The starting design is a 92-residue helical minibinder that sits on a largely acidic surface of a tail assembly chaperone protein, making most of its contacts through helix 2. Neither the structures nor the binding outcomes described here were measured; all are computed predictions.

Target sequence: MDKKLLDALAAKAEQRKADKAKAKQFEVGGQMLDFVKIGHTAQLDAYEAFIEASGNVSTSLSIAAQVIYDCCPALQEPALHAALGITDPYDTVWALMSVREVNVLGQQIFAWLELLPEDENAKAEQDPAKN

Starting design: SRAALASVGYSPDEVVLYERVFYQIMREIKPILKKKGLRPLTKEDYAERMKEHIKFLKEFKKTGKPVNRKTLKEFKKILFPAILKMALEKQQ

Backbone model:
Amino acid sequence: MDKKLLDALAAKAEQRKADKAKAKQFEVGGQMLDFVKIGHTAQLDAYEAFIEASGNVSTSLSIAAQVIYDCCPALQEPALHAALGITDPYDTVWALMSVREVNVLGQQIFAWLELLPEDENAKAEQDPAKN
Amino acid sequence: SRAALASVGYSPDEVVLYERVFYQIMREIKPILKKKGLRPLTKEDYAERMKEHIKFLKEFKKTGKPVNRKTLKEFKKILFPAILKMALEKQQ
């Protein structure tokens, strides 16, 4: 293998590792919150869950809400759950977001996690502020 | 909750998935209790059922199965009847 090619591939691998570690901000309840990528196992589970939902709207939105919650440390704060009177922590998302907002952000998160086909990934990332 | 599940020996990523299973079960039990006219689950009920969840998960981990969608569903099928039974027995 050519040293130039090896160096290019190694640089790409390092860039991808760094990109996966980066936090990204998304709007939740009128606030820009930090989102952190969940681990590989949780990403694969979310992808498989989405495929198994087979377009069922209720199931797909439930998966989206779970992924939004799992990627957002601020939503996971026990003080927030207590303030909202929440026992099921995944209800935090529904307390702060409409169905439309969960659907839009869910698609943006899936694109950010690179779990969508390339064309849909690019489209979702280009329209992040769409309500 | 996540700290308690971590004591079983799963990675943080895997703990997230098993915590999700627990709350999925609790959500599915709510309408069953409501249809039977039974009281809503309290914070204490969640804590007690989380202890049962951990007990079952410790036994399930001994099987050595990888954590994936199939094994999460398998675990849920084992745990759901036990948690439902606890909920019905305590309220009757």
């Amino acid at each position: 293998m050519d040293k130039k090619l090896l160096d290019a591939l190694a640089a790409k691998a390092e860039q991808r590792k760094a990109d996966k570690a980066k936090a990204k901000q998304f709007e939740v309840g009128g606030q820009m919150l930090d989102f952190v990528k969940i681990g590989h196992t949780a990403q694969l589970d979310a992808y498989e869950a989405f495929i198994e939902a087979s377009g069922n709207v209720s199931t797909s939105l439930s998966i989206a809400a779970q992924v939004i919650y799992d990627c957002c440390p601020a939503l996971q704060e026990p003080a927030l759950h207590a303030a909202l009177g929440i026992t099921d922590p995944y209800d935090t998302v529904w307390a702060l977001m409409s169905v439309r907002e969960v659907n839009v952000l869910g698609q943006q998160i899936f694109a950010w996690l690179e779990l969508l086909p390339e064309d849909e990934n690019a489209k979702a990332e280009q329209d992040p502020a769409k309500n | 909750s996540r700290a308690a599940l971590a004591s079983v020996g799963y990675s943080p990523d895997e703990v997230v998935l098993y915590e999700r299973v627990f709350y999925q079960i609790m959500r599915e039990i709510k309408p069953i209790l409501k249809k039977k006219g039974l009281r809503p689950l309290t914070k204490e009920d969640y804590a007690e059922r989380m202890k049962e969840h951990i007990k079952f998960l410790k036994e399930f981990k001994k099987t050595g199965k990888p954590v994936n969608r199939k094994t999460l569903k398998e675990f849920k099928k084992i745990l759901f009847p036990a948690i439902l039974k606890m909920a019905l027995e305590k309220q009757q």

Along binder helix 2, D13 hydrogen-bonds to the target backbone, V16, L17 and Y23 provide packing, and R20 and R27 form salt bridges. Binder Y46 touches a target loop from helix 3, while R69 and K73 pair with target carboxylates from helix 4.

The first step combines D13N with V67L and ranks far worse than the start. Binder D13 had bonded to the backbone of target G39, T41 and A42, whereas loop residue V67 only grazed target T41. The variant has no reliable pose. Loss of the aspartate's charge is the likelier cause, although the mutations are not separated.

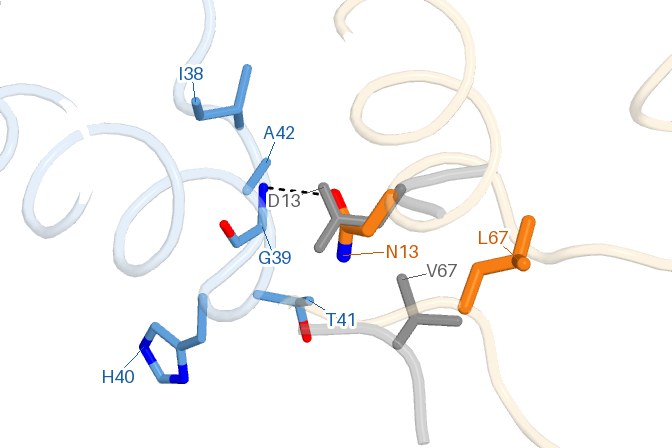
D13N and V67L near target G39, T41 and A42, with old side chains gray, new ones orange and target residues blue. Here and below, any dashes link polar atoms that lie close in one sampled model; some don't hold up in repeat predictions, and the text doesn't count them.

E19T and R20S, both in helix 2, give a better predicted binder. R20 had formed salt bridges with target D45 and D70 and rested against Q66; serine instead hydrogen-bonds to Q66. T19 gives up a marginal contact with target Y90. A small polar residue may fit position 20 more comfortably than arginine. Both mutations are carried forward.

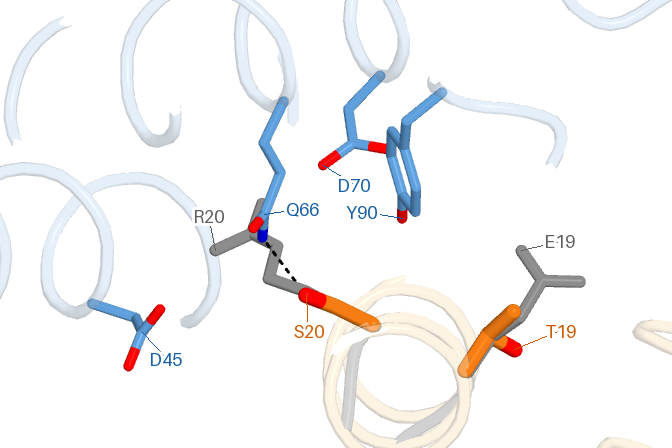
R20S and E19T with target D45, Q66, D70 and Y90.

D13E ranks far worse than the best design so far. Glutamate keeps the charge, yet the binder can no longer be placed with confidence. The added methylene probably pushes the carboxylate out of register with the backbone of target G39, T41 and A42.

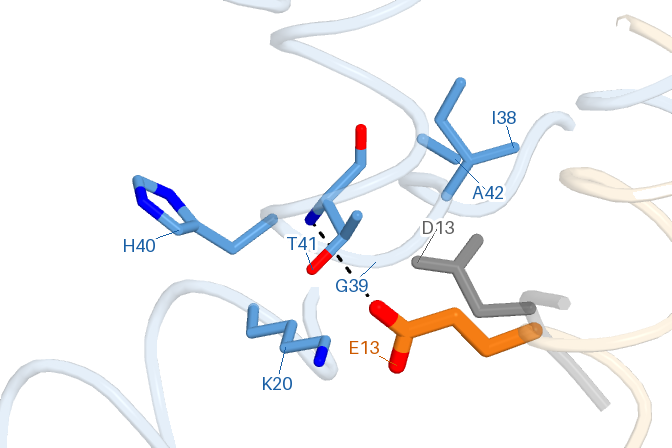
D13E beside target I38 through A42.

Together, Y23M and R27Q are predicted to be severely damaging. Binder Y23 had lain against target D88, P89 and Y90, and R27 had paired with D88. With both ring and charge removed, no dependable pose emerges, which suggests that the hold on this target loop matters.

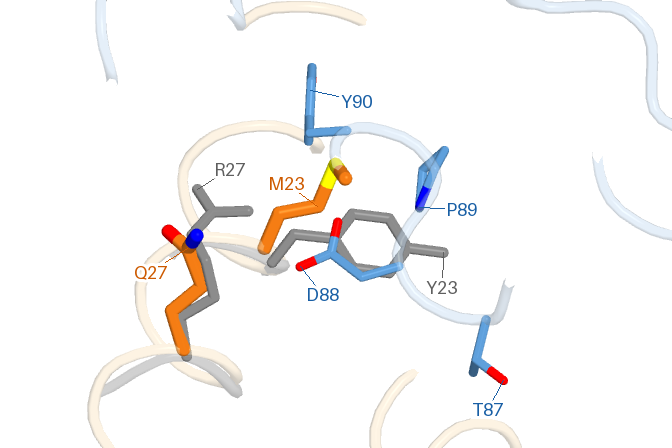
Y23M and R27Q laid onto the earlier pose, with target T87 through Y90.

The next step, Y23W with Y46R, is far inferior by the score. Both tyrosines had met the same target loop, Y46 at target T87, and the variant's placement is uncertain. Tryptophan may be too bulky, or arginine a poor substitute for a ring.

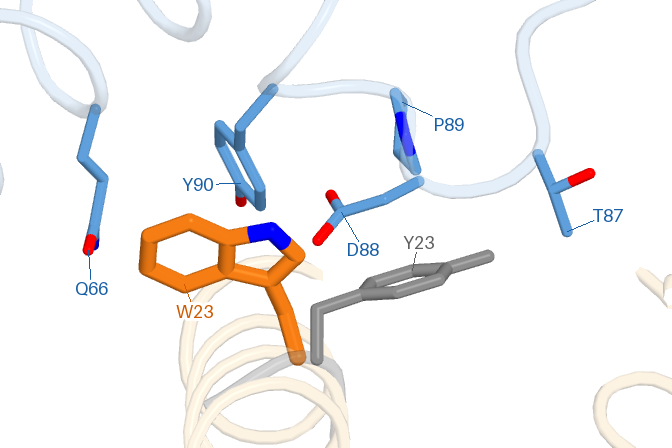
Y23W laid onto the earlier pose, near target Q66 and T87 through Y90.

Pairing S20M with Y23W yields a much poorer predicted binder. Methionine cannot reproduce the serine hydroxyl's bond to target Q66, and both mutations add bulk to one face of helix 2. Crowding is plausible, but there is no trustworthy pose in which to check it.

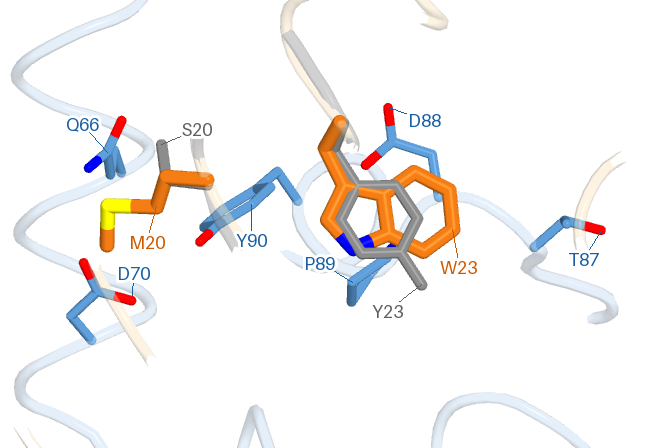
S20M and Y23W laid onto the earlier pose, with target Q66, D70 and T87 through Y90.

D13S with S20Q ranks far worse. The original residues had bonded to the target backbone around G39 and to target Q66, respectively, and the variant finds no convincing pose. The earlier results at position 13 cast suspicion on D13S, though the longer glutamine may contribute.

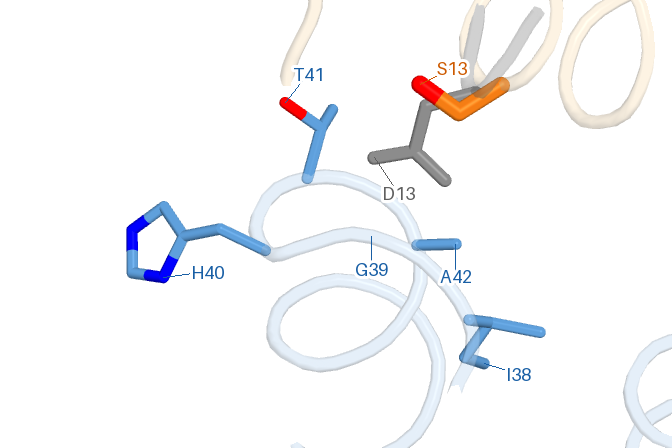
D13S laid onto the earlier pose, beside target I38 through A42.

S20R combined with K70E is inferior by the score. The restored arginine regains its salt bridges to target D45 and D70, while binder R2 loses a hydrogen bond to target Q76. Binder position 70, in helix 4, has no lasting contact in either form. The result fits a preference for serine at position 20, but added negative charge near an acidic target could also be responsible.

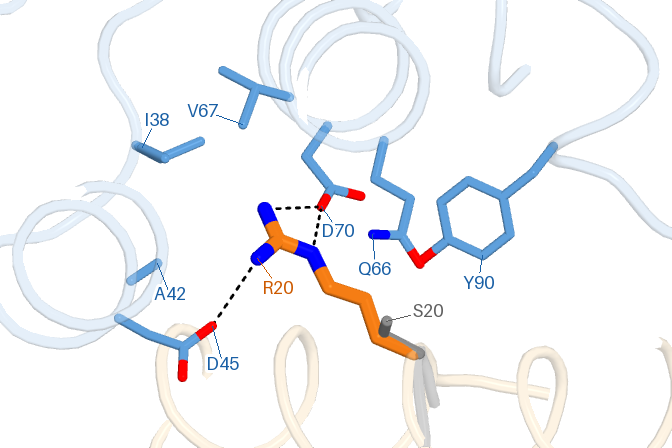
S20R among target D45, Q66, D70 and Y90.

K43P, in helix 3, is predicted to be tolerated, with the ranking about unchanged. Lysine and proline both merely brush target T87, so the interface appears to ask little of this side chain. The mutation is not kept.

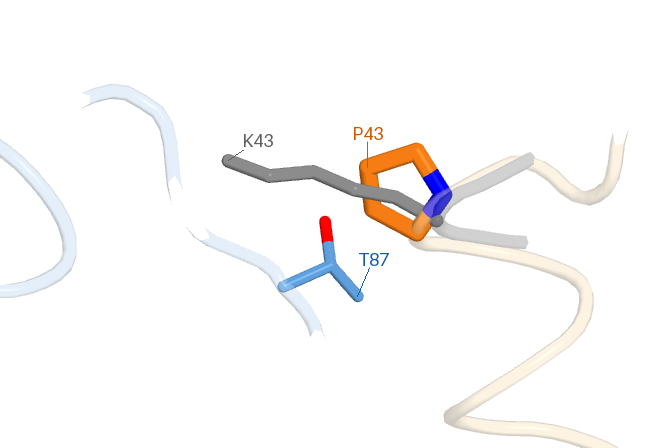
K43P next to target T87.

V16R and I78L together rank better. In helix 2, valine had touched only target D70; arginine keeps that contact and also reaches target I38. Its long chain and positive charge plausibly suit a hydrophobic residue beside an acid, although no salt bridge is seen. Position 78 in helix 4 stays off the interface. Elsewhere, binder R69 gains packing against target D45, and binder R2 loses its salt bridge to target D70. Neither mutation can be credited alone, and both are retained.

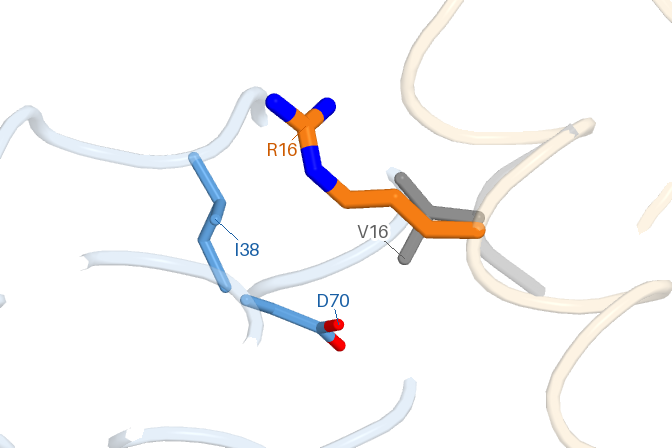
V16R with target I38 and D70.

H53Y, in helix 3, is predicted to be advantageous and joins the best design so far. Neither residue makes a persistent target contact, and binder L17 loses its contact with target T41. The contacts do not explain the gain; an effect on the binder's own fold is one possibility.

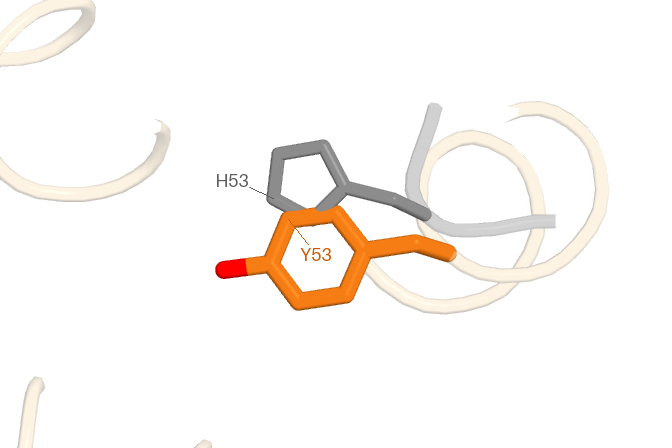
H53Y, with no target residue close enough to be drawn.

With S20R and Y53K, the design ranks far worse. S20 had hydrogen-bonded to target Q66 and made a backbone hydrogen bond with target Y90. Arginine contacts both and adds salt bridges to target D45 and D70, while binder K53 stays off the interface. Losing the tyrosine may account for part of the drop, but in each comparison of serine with arginine at position 20, the serine design leads despite lacking those bridges.

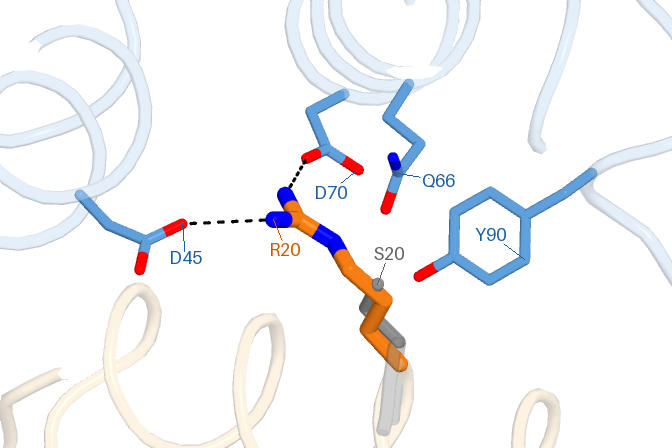
S20R with target D45, Q66, D70 and Y90.

R16Q plus R69Y makes a much poorer predicted binder. Q16 keeps target I38 but releases D70. Y69 lies against target L44, D45 and E48 and hydrogen-bonds to E48, but the arginine's salt bridges to target D45 and E52 are gone. The pose shifts, and although binder L17 and S20 gain contacts, D13 loses its bonds to the backbone of target G39, H40 and T41. One or both arginines may therefore help keep the whole binder in register.

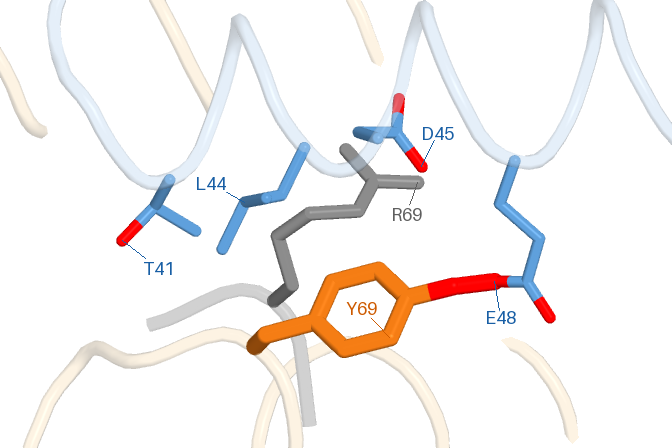
R69Y with target T41, L44, D45 and E48, the old binder laid onto the new pose.

The combination of R2L and D13S is far inferior by the score. Binder loop position 2 has no stable contact before or after. D13 had nestled against the target and bonded to its backbone from G39 through A42, whereas serine reaches only G39. Binder R16 also trades target I38 for a hydrogen bond to Q76. A lone hydroxyl apparently cannot replace a carboxylate here, at the start of a target helix, where exposed amides generally favor a negative charge.

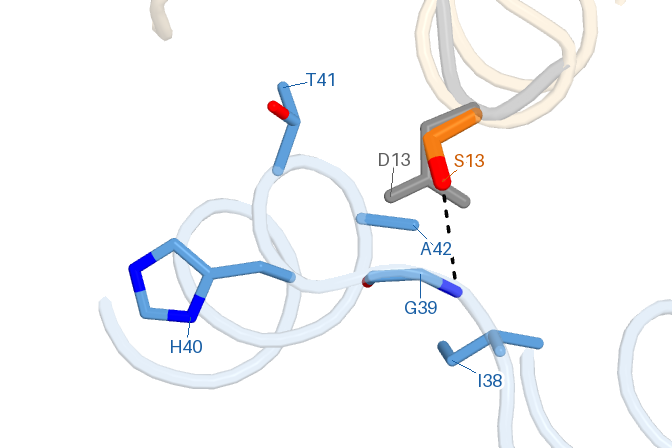
D13S beside target I38 through A42.

Y23Q alone is predicted to be highly damaging. Without the ring that lay on target D88, P89 and Y90, the binder has no well-defined placement. This step isolates position 23 and, with the methionine and tryptophan variants, suggests that the loop prefers a flat side chain of tyrosine's size.

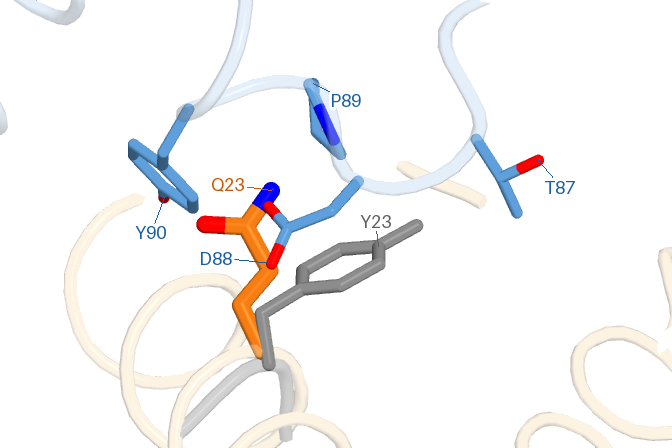
Y23Q laid onto the earlier pose, with target T87 through Y90.

R2K ranks about the same and is not adopted. The arginine has no steady partner at this stage, and lysine only skims target Y69 and Q76, consistent with a peripheral position.

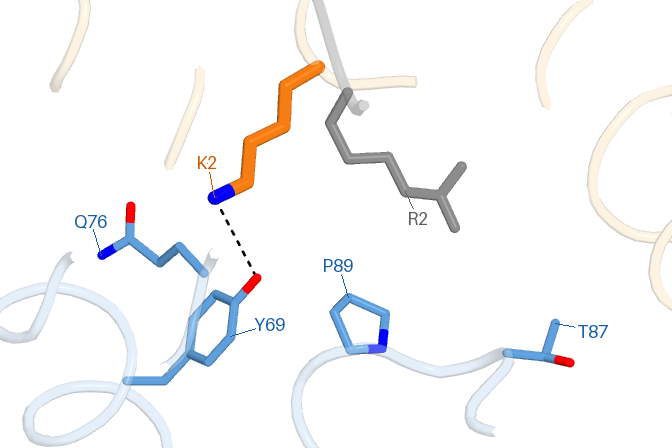
R2K with target Y69, Q76, T87 and P89.

The best design overall carries V16R, E19T, R20S, H53Y and I78L. It ranks far better than the start, and its interface is predicted with confidence.

Final design: SRAALASVGYSPDEVRLYTSVFYQIMREIKPILKKKGLRPLTKEDYAERMKEYIKFLKEFKKTGKPVNRKTLKEFKKLLFPAILKMALEKQQ

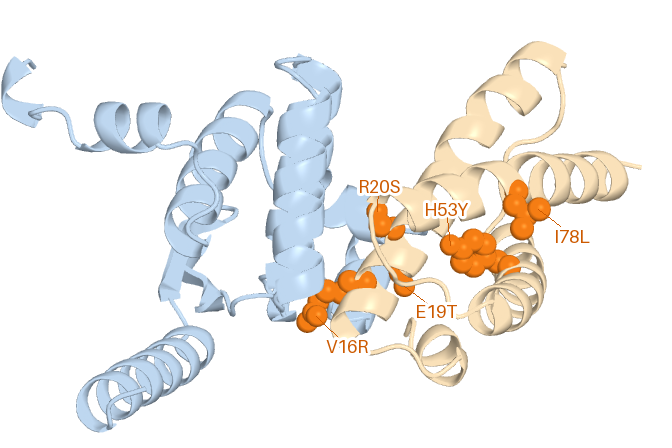
The final complex, with the target pale blue, the binder pale orange and side chains that differ from the start as orange spheres.

For this target, the predictions favor a binder anchored by two residues of helix 2: aspartate at position 13, against the backbone of target G39 through A42, and tyrosine at position 23, on target D88 through Y90. Between them, they lean toward arginine at binder position 16 and a small polar serine at 20, although both were tested only alongside other mutations. Binder R27, R69 and K73 supply positive charge for target D88, D45 and E52, and binder L17 and Y46 add packing. Tyrosine is also preferred to histidine at binder position 53, outside the interface. The predictions argue against even conservative replacements of D13 or Y23, against long side chains at position 20, even when they add salt bridges, and against stripping the interface of its other arginines.